# Shaping a nanobody against a Chloroflexota protein

The target is a nucleotidyltransferase domain-containing protein from Chloroflexota.

Target sequence: MSRTVTMSDASRVAYWQQRQVEVKKRNQGLAKQARQDARQIAAFLAKHYGVQKVVLFGSLATGPFTADSDIDLAVAGLPVADFFQAYGELMALSDFIIDLKPLEKVDPHFYQRVMTQGEVIYEAIHSG

Starting nanobody, numbered sequentially along the chain: QVQLQESGGGLVQAGGSLRLSCAASAAVSGFRAVGWYRQAPGKERAAAAAAVGDDIPLAADSVKGRFTISRDNAKNTVYLQMNSLKPEDTAVYYCAALRKAGGYSTYWGQGTQVTVSS

Predicted complex (target, then binder):
């Protein structure tokens, strides 16, 4: 007796569900690495450029984060004179694409969105 | 490698306008930031204007409200519109671009002279 082996509808659903779990787990790992990179970048900007605030926004803040996602950061207290040098240097700290925005210069609607939906990952403590 | 070439400099009377062009050998839509720097005689090179991401403008206080940076993706060109020019704007103007393709790179043009007479 010969029988053709075919996948049942339940087997196809289970296979697809397992692949969704694996993709989600991989994306969670990427997000963890990207957040570590973002914290390193914020520390670098604070130490070398004395920035006032770094805010994480976009898909890393609100999800989902995938292999094609950027690390989206907004920075306060980075002068125009330093911006190109700082941006070029911080891009060496991560394999992810970094999108750096000057918080003082974004339009008010974008500013509101970043400050309500973003995550402040660095803020300077005023000592003087 | 990306090559940047400035043009549009020259002599202009105070109060006049100029538009500088920066032609790029690669798509300007791929630049993470673009900028214009200037160097006056005896001075260090300093930022005049920049644009980040989707054209978020940055301008030095000395040119705020007078200089406008823009991109034309179809022509692979970055522009600096300079209005209400003053003798203190006299400098060599340099185009700069920041790109990440694997690693990061900063590219500079050769410069164009702008002279503003009284």
């Amino acid at each position: 007796m010969s029988r053709t082996v075919t996948m049942s509808d339940a087997s196809r659903v289970a296979y697809w569900q397992q692949r969704q779990v694996e993709v989600k787990k991989r994306n969670q790992g990427l997000a963890k690495q990207a957040r570590q990179d973002a914290r390193q970048i914020a520390a670098f900007l604070a130490k070398h450029y004395g920035v006032q605030k770094v805010v994480l926004f976009g898909s890393l803040a609100t999800g989902p984060f995938t292999a094609d996602s950027d690390i989206d950061l907004a920075v306060a207290g980075l002068p125009v004179a330093d911006f190109f040098q700082a941006y070029g240097e911080l891009m060496a700290l991560s394999d992810f694409i970094i999108d750096l925005k000057p918080l003082e210069k974004v339009d008010p609607h974008f500013y509101q969105r970043v400050m309500t939906q973003g995550e402040v990952i660095y803020e300077a403590i005023h000592s003087g | 490698q990306v090559q940047l070439q400035e043009s549009g400099g020259g002599l202009v009377q105070a109060g006049g306008s100029l538009r500088l062009s920066c032609a790029a050998s690669a798509a300007v839509s791929g630049f993470r930031a673009v900028g214009w720097y200037r160097q006056a005689p005896g001075k260090e090179r300093a930022a005049a204007a920049a644009a980040v991401g989707d054209d978020i403008p940055l301008a030095a206080d000395s040119v705020k409200g007078r200089f406008t940076i823009s991109r034309d993706n179809a022509k692979n060109t970055v522009y600096l519109q300079m209005n209400s020019l003053k003798p203190e704007d006299t400098a060599v103007y340099y185009c700069a671009a920041l790109r990440k393709a694997g690693g990061y790179s900063t590219y500079w043009g050769q410069g164009t002279q702008v002279t503003v007479s009284s």

All structures and binding effects here are computed rather than measured, so they may be mistaken.

## The three CDR loops

What does Arg32→Tyr + Lys100→Trp do to the starting nanobody?

Prediction: The pair is strongly disfavored, so the start remains the incumbent, our best design so far. Binder Lys100 hydrogen-bonds to the backbone of target Met91 and Ser94, while Arg32 only grazes the target. With both replaced, no reliable binding arrangement emerges. Tryptophan probably cannot mimic lysine's flexible amine, though either replacement could be responsible.

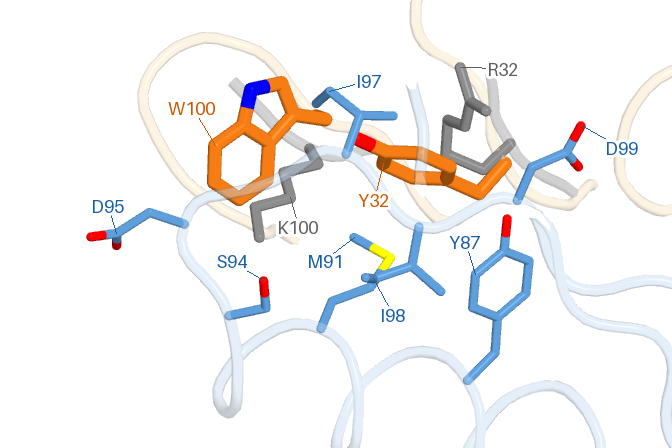
Arg32→Tyr + Lys100→Trp laid onto the earlier pose near target Tyr87, Met91 and Ser94, with old side chains gray, new ones orange and target residues blue. Throughout, dashed lines are the polar contacts of just the one model drawn; the description keeps to bonds found in a majority of the models.

How does Ile56→Val + Leu58→Phe fare in CDR2?

Prediction: Affinity is expected to fall sharply. Binder Ile56 rests against target Lys101 and Pro102, and binder Leu58 against target Val80, Phe83, Pro102 and Lys105. Shrinking one while enlarging the other leaves the complex uncertain, suggesting that shape matters here as well as hydrophobicity.

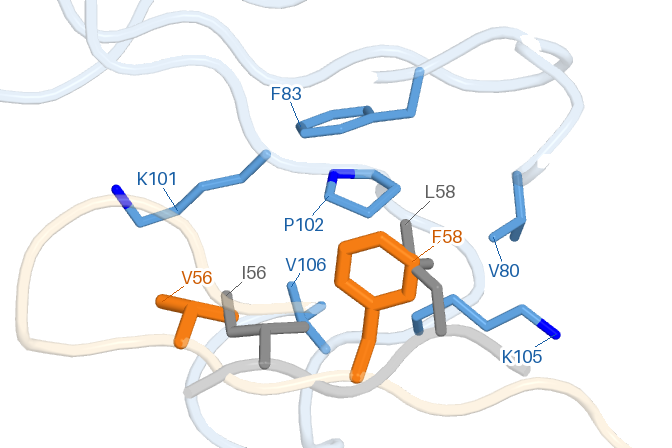
Ile56→Val + Leu58→Phe beside target Val80, Phe83, Lys101 and Pro102.

What about Val52→Ile + Thr106→Leu, in CDR2 and CDR3?

Prediction: The calculation disfavors this candidate. Binder Ile52 keeps target Phe83 but loses Tyr87, while Leu106 newly reaches target Phe84 and Gln85. A hydrogen bond and a salt bridge appear elsewhere, but binder Ile56 and Leu58 give up some packing, which may outweigh those gains.

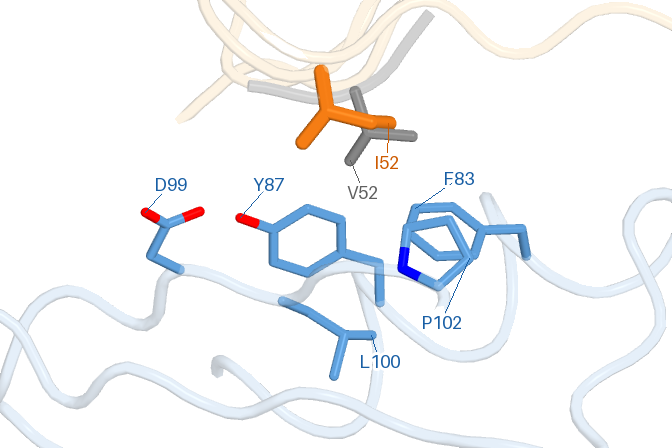
Val52→Ile near target Phe83, Tyr87 and Pro102.

What happens with Thr106→Phe alone?

Prediction: It is expected to reduce affinity. Threonine has no stable partner, whereas the new ring meets target Phe84. Meanwhile, binder Val52 loses target Tyr87, apparently a poor exchange.

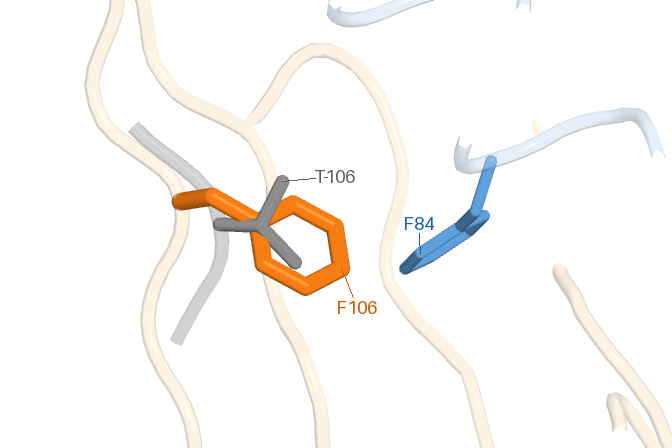
Thr106→Phe beside target Phe84.

How does the interface respond to Ala33→Met + Val52→Arg?

Prediction: A large loss of affinity is expected. In the incumbent, these small CDR1 and CDR2 residues together cover the target's aromatic Phe83, Phe84 and Tyr87. The candidate cannot be placed with confidence. Crowding or a buried charge could explain this, but the pair does not separate them.

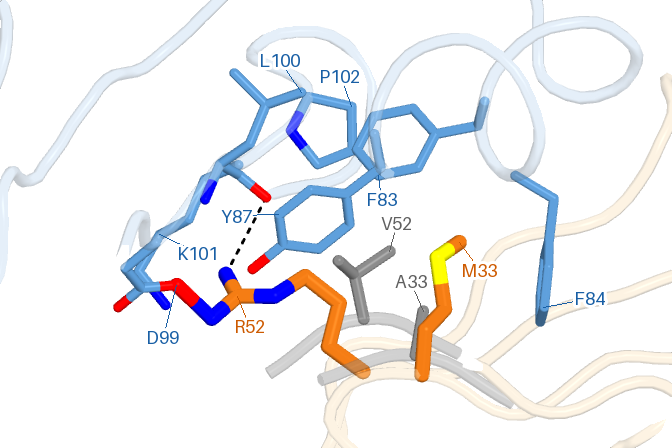
Ala33→Met + Val52→Arg facing target Phe83, Phe84 and Tyr87.

What follows from Gly53→Ser in CDR2?

Prediction: This replacement is expected to enhance affinity, and it joins the incumbent. Glycine makes no lasting contact, but serine hydrogen-bonds to Asp99 on a target strand. Neighboring binder Asp54 gains a salt bridge to target Lys101. These polar pairings seem to outweigh two costs: Asp54 approaches the similarly charged Asp99, and binder Val52 loses target Tyr87.

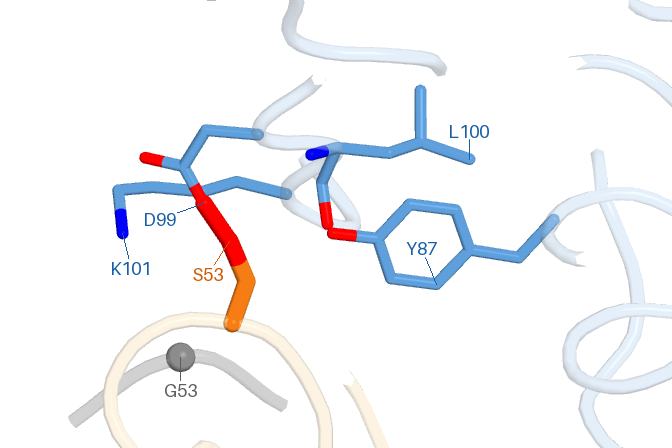
Gly53→Ser near target Tyr87, Asp99 and Lys101.

## Along the target helix

Where does Arg32→Gln + Ser105→Pro lead?

Prediction: The pair is favored, and both are carried forward. In the incumbent, Arg32 forms a salt bridge with target Asp70 and touches Tyr87, Met91 and Ile97. Glutamine keeps only Tyr87 and Met91. In CDR3, Pro105 reaches target Met91, which serine did not, as binder Tyr104 lets go of it. Proline's nonpolar ring may suit methionine and steady the loop, but neither replacement can claim the credit alone.

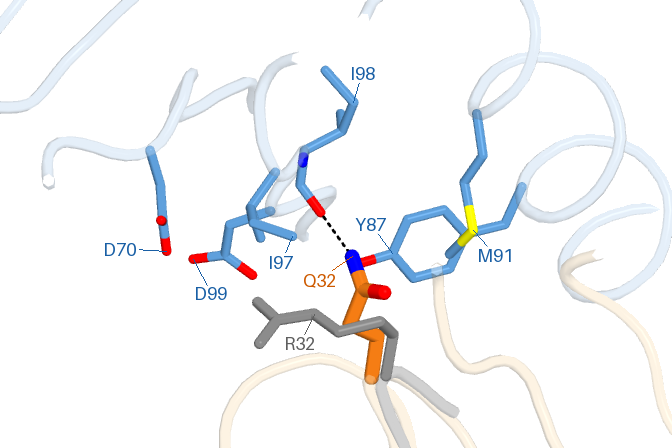
Arg32→Gln near target Asp70, Tyr87 and Met91.

What does Thr106→Phe do in this incumbent?

Prediction: Here the calculation favors it, and Phe106 is kept. Threonine only brushes target Phe84 and Gly88, while phenylalanine lies across Phe84, Gln85 and Gly88. Glycine's lack of a side chain leaves room for a ring on the helix. Earlier, the same replacement reached only Phe84, so the replacements adopted since may position it better.

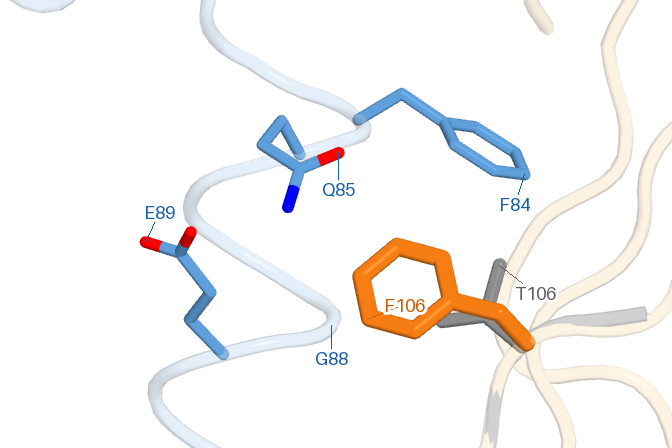
Thr106→Phe beside target Phe84, Gln85 and Gly88.

## CDR2 and the neighboring core

What is the effect of Ile56→Gly?

Prediction: It is expected to reduce affinity greatly. Isoleucine's contacts with target Lys101, Pro102 and Lys105 vanish. Binder Ser53 also loses its hydrogen bonds, which in the incumbent reach both target Asp99 and Lys101, and binder Val52 leaves target Pro102. Ile56 may therefore brace the surrounding loop.

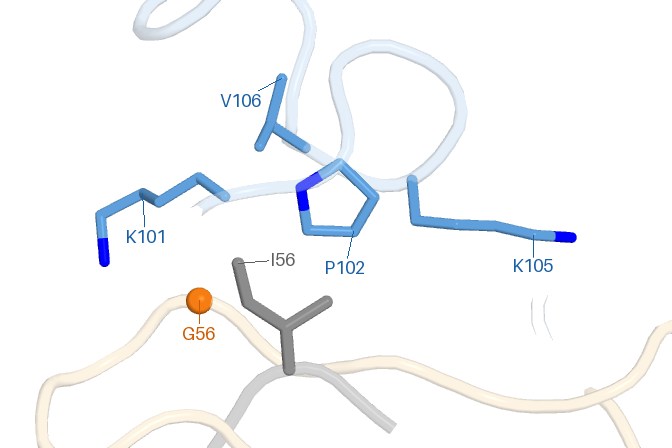
Ile56→Gly near target Lys101, Pro102 and Lys105.

How does CDR2 take Ala50→Pro?

Prediction: This candidate is heavily disfavored. Alanine just skims target Phe84, whereas proline contacts target Val80 and the nanobody shifts. New contacts form, but binder Ala33 loses target Tyr87, and Val52 loses target Phe83 and Pro102. Proline's constrained backbone may disturb how the binder sits.

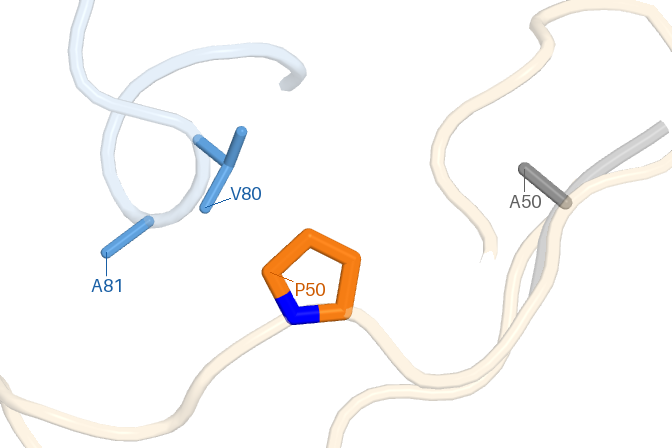
Ala50→Pro near target Val80 and Ala81, with the old binder laid onto the new pose.

What comes of Leu98→Arg in CDR3?

Prediction: Much weaker binding is expected. Leucine spans target Phe84, Tyr87, Gly88 and Met91, while arginine retains only Tyr87 and Met91. Binder Lys100 also loses its hydrogen bonds to the target backbone, although others form elsewhere. This largely nonpolar patch seems ill suited to a long, charged side chain.

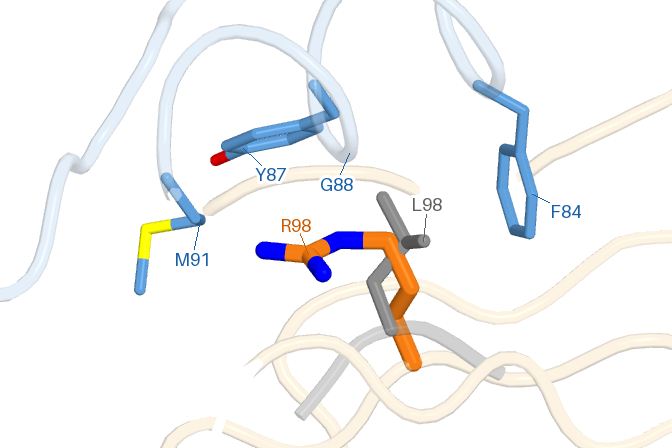
Leu98→Arg facing target Phe84, Tyr87, Gly88 and Met91.

How does Ile56→Trp compare with the incumbent?

Prediction: The calculation strongly disfavors it. Tryptophan keeps target Lys101 but trades Pro102 and Lys105 for Val106, Asp107 and Phe110. Reaching farther apparently does not make up for leaving the spot isoleucine fills.

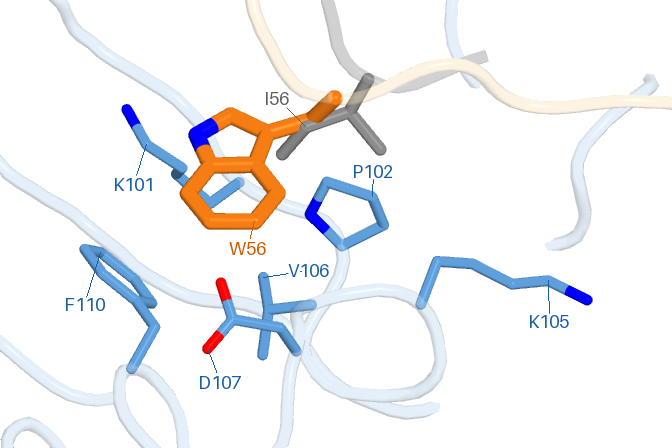
Ile56→Trp among target Lys101, Pro102, Val106, Asp107 and Phe110.

And what of Ile56→Ala?

Prediction: Expected affinity drops steeply. Alanine keeps only a faint touch on target Lys105, and a new contact between binder Leu58 and target Pro102 does not compensate. Together with glycine and tryptophan, this suggests a site matched to isoleucine's size and shape.

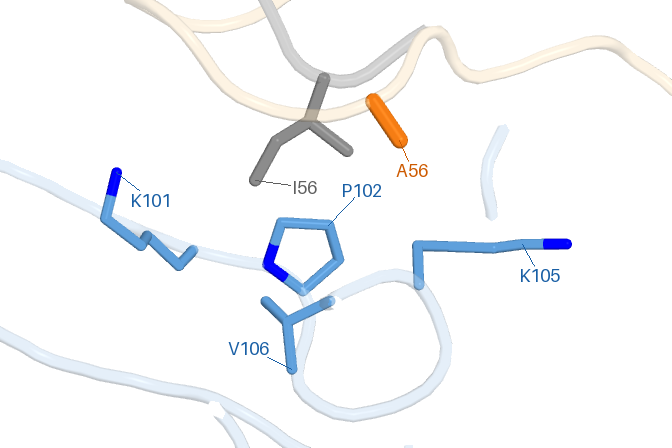
Ile56→Ala near target Lys101, Pro102 and Lys105.

## Around target Val80 and Phe84

What does Ala59→Val bring to CDR2?

Prediction: Expected affinity is essentially unchanged, and the incumbent keeps alanine. Either side chain only grazes target Val80, so this position probably contributes little. Binder Leu58 picks up target Pro102 without evident benefit.

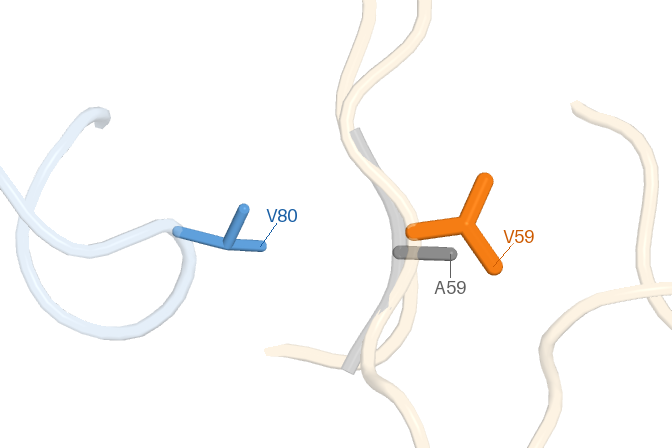
Ala59→Val beside target Val80.

How does Gly35→Leu + Ala59→Lys turn out?

Prediction: It is disfavored by a wide margin. Binder Gly35, in CDR1, lightly touches target Phe84, as Ala59 does target Val80. The candidate yields no dependable complex. Leucine may take space that Phe84 needs, though the added lysine could also be responsible.

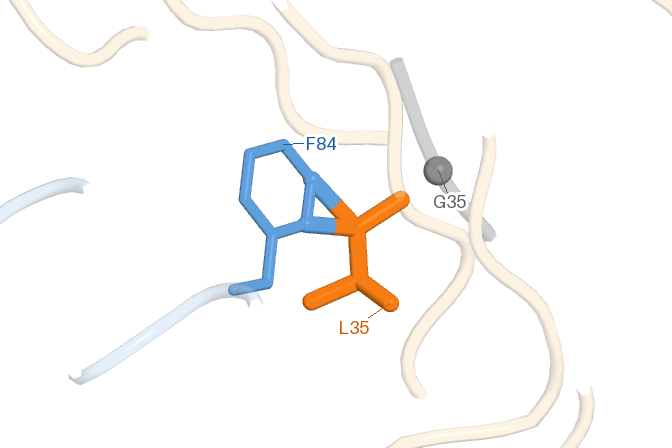
Gly35→Leu beside target Phe84.

What results from Leu58→Phe + Phe106→Met?

Prediction: The pair is expected to reduce affinity substantially. Binder Leu58 contacts target Val80, Phe83 and Lys105, and binder Phe106 covers the target helix. With both replaced, the model finds no convincing placement. Both candidates containing Phe58 behave this way, hinting that the ring fits poorly, but it is never tested alone.

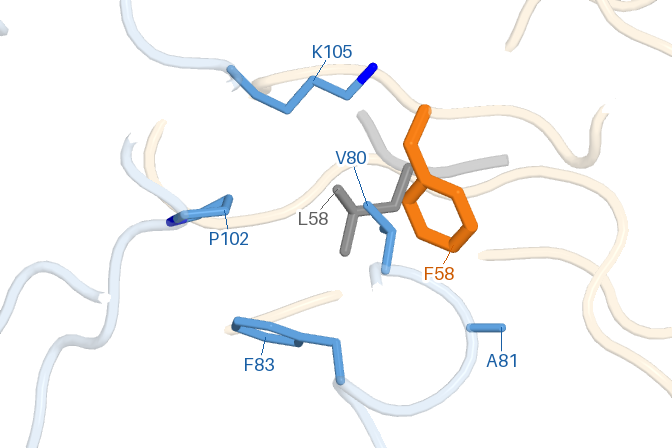
Leu58→Phe near target Val80, Phe83 and Lys105.

## The target strand

What does Ser53→Asp do in CDR2?

Prediction: It is strongly disfavored. Serine hydrogen-bonds to both target Asp99 and Lys101. Aspartate forms a salt bridge with Lys101 but puts negative charge beside Asp99, and binder Asp54 loses its own bridge to that lysine. The likely result is added repulsion with no net gain in pairing.

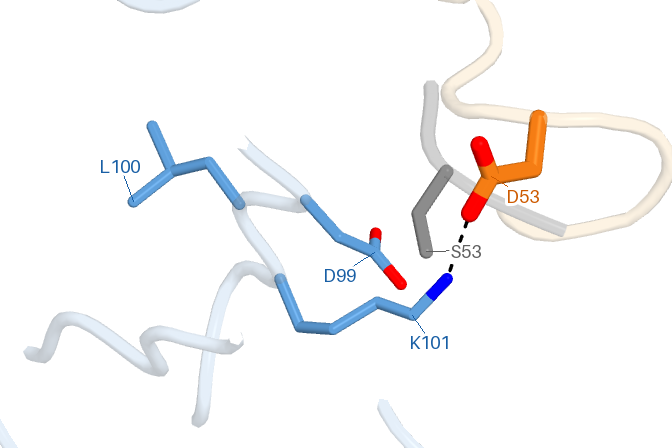
Ser53→Asp beside target Asp99, Leu100 and Lys101.

## What this target wants from a binder

The best design carries Arg32→Gln + Gly53→Ser + Ser105→Pro + Thr106→Phe. The calculation greatly favors it over the start and models its interface with confidence.

Final sequence: QVQLQESGGGLVQAGGSLRLSCAASAAVSGFQAVGWYRQAPGKERAAAAAAVSDDIPLAADSVKGRFTISRDNAKNTVYLQMNSLKPEDTAVYYCAALRKAGGYPFYWGQGTQVTVSS

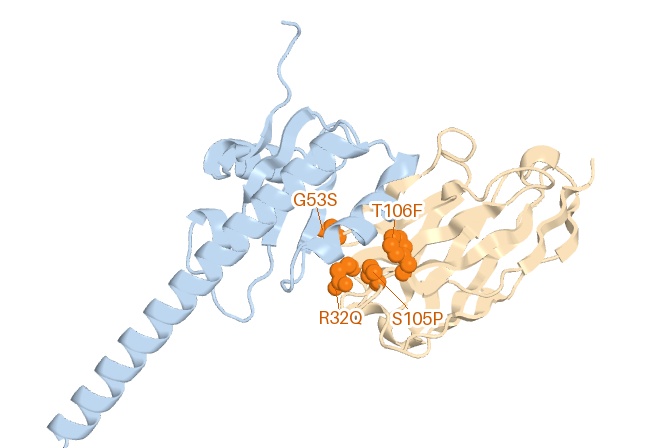
The whole final complex, with the target pale blue, the binder pale orange and side chains that differ from the start as orange spheres.

The predictions favor close, nonpolar coverage of the target helix from Val80 to Met91. Binder Ala33, Tyr37, Val52, Leu58, Ala96 and Leu98 supply it. Phe106 extends it, but is favored only in the design already carrying Ser53 and the jointly introduced Gln32 and Pro105.

Beside the helix, they favor a medium-sized, branched Ile56 against target Lys101, Pro102 and Lys105. A small, neutral hydrogen-bonding residue, binder Ser53, suits the opposite charges of target Asp99 and Lys101. The best design also uses binder Asp54 for a salt bridge and Lys100 to grip the target backbone.

On the binder, the predictions argue against arginine at 98, aspartate at 53, proline at 50, and much smaller or larger residues at 56. Extra bulk at 33, 35, 52 or 58 and replacement of Lys100 also look risky, though that evidence comes only from paired replacements.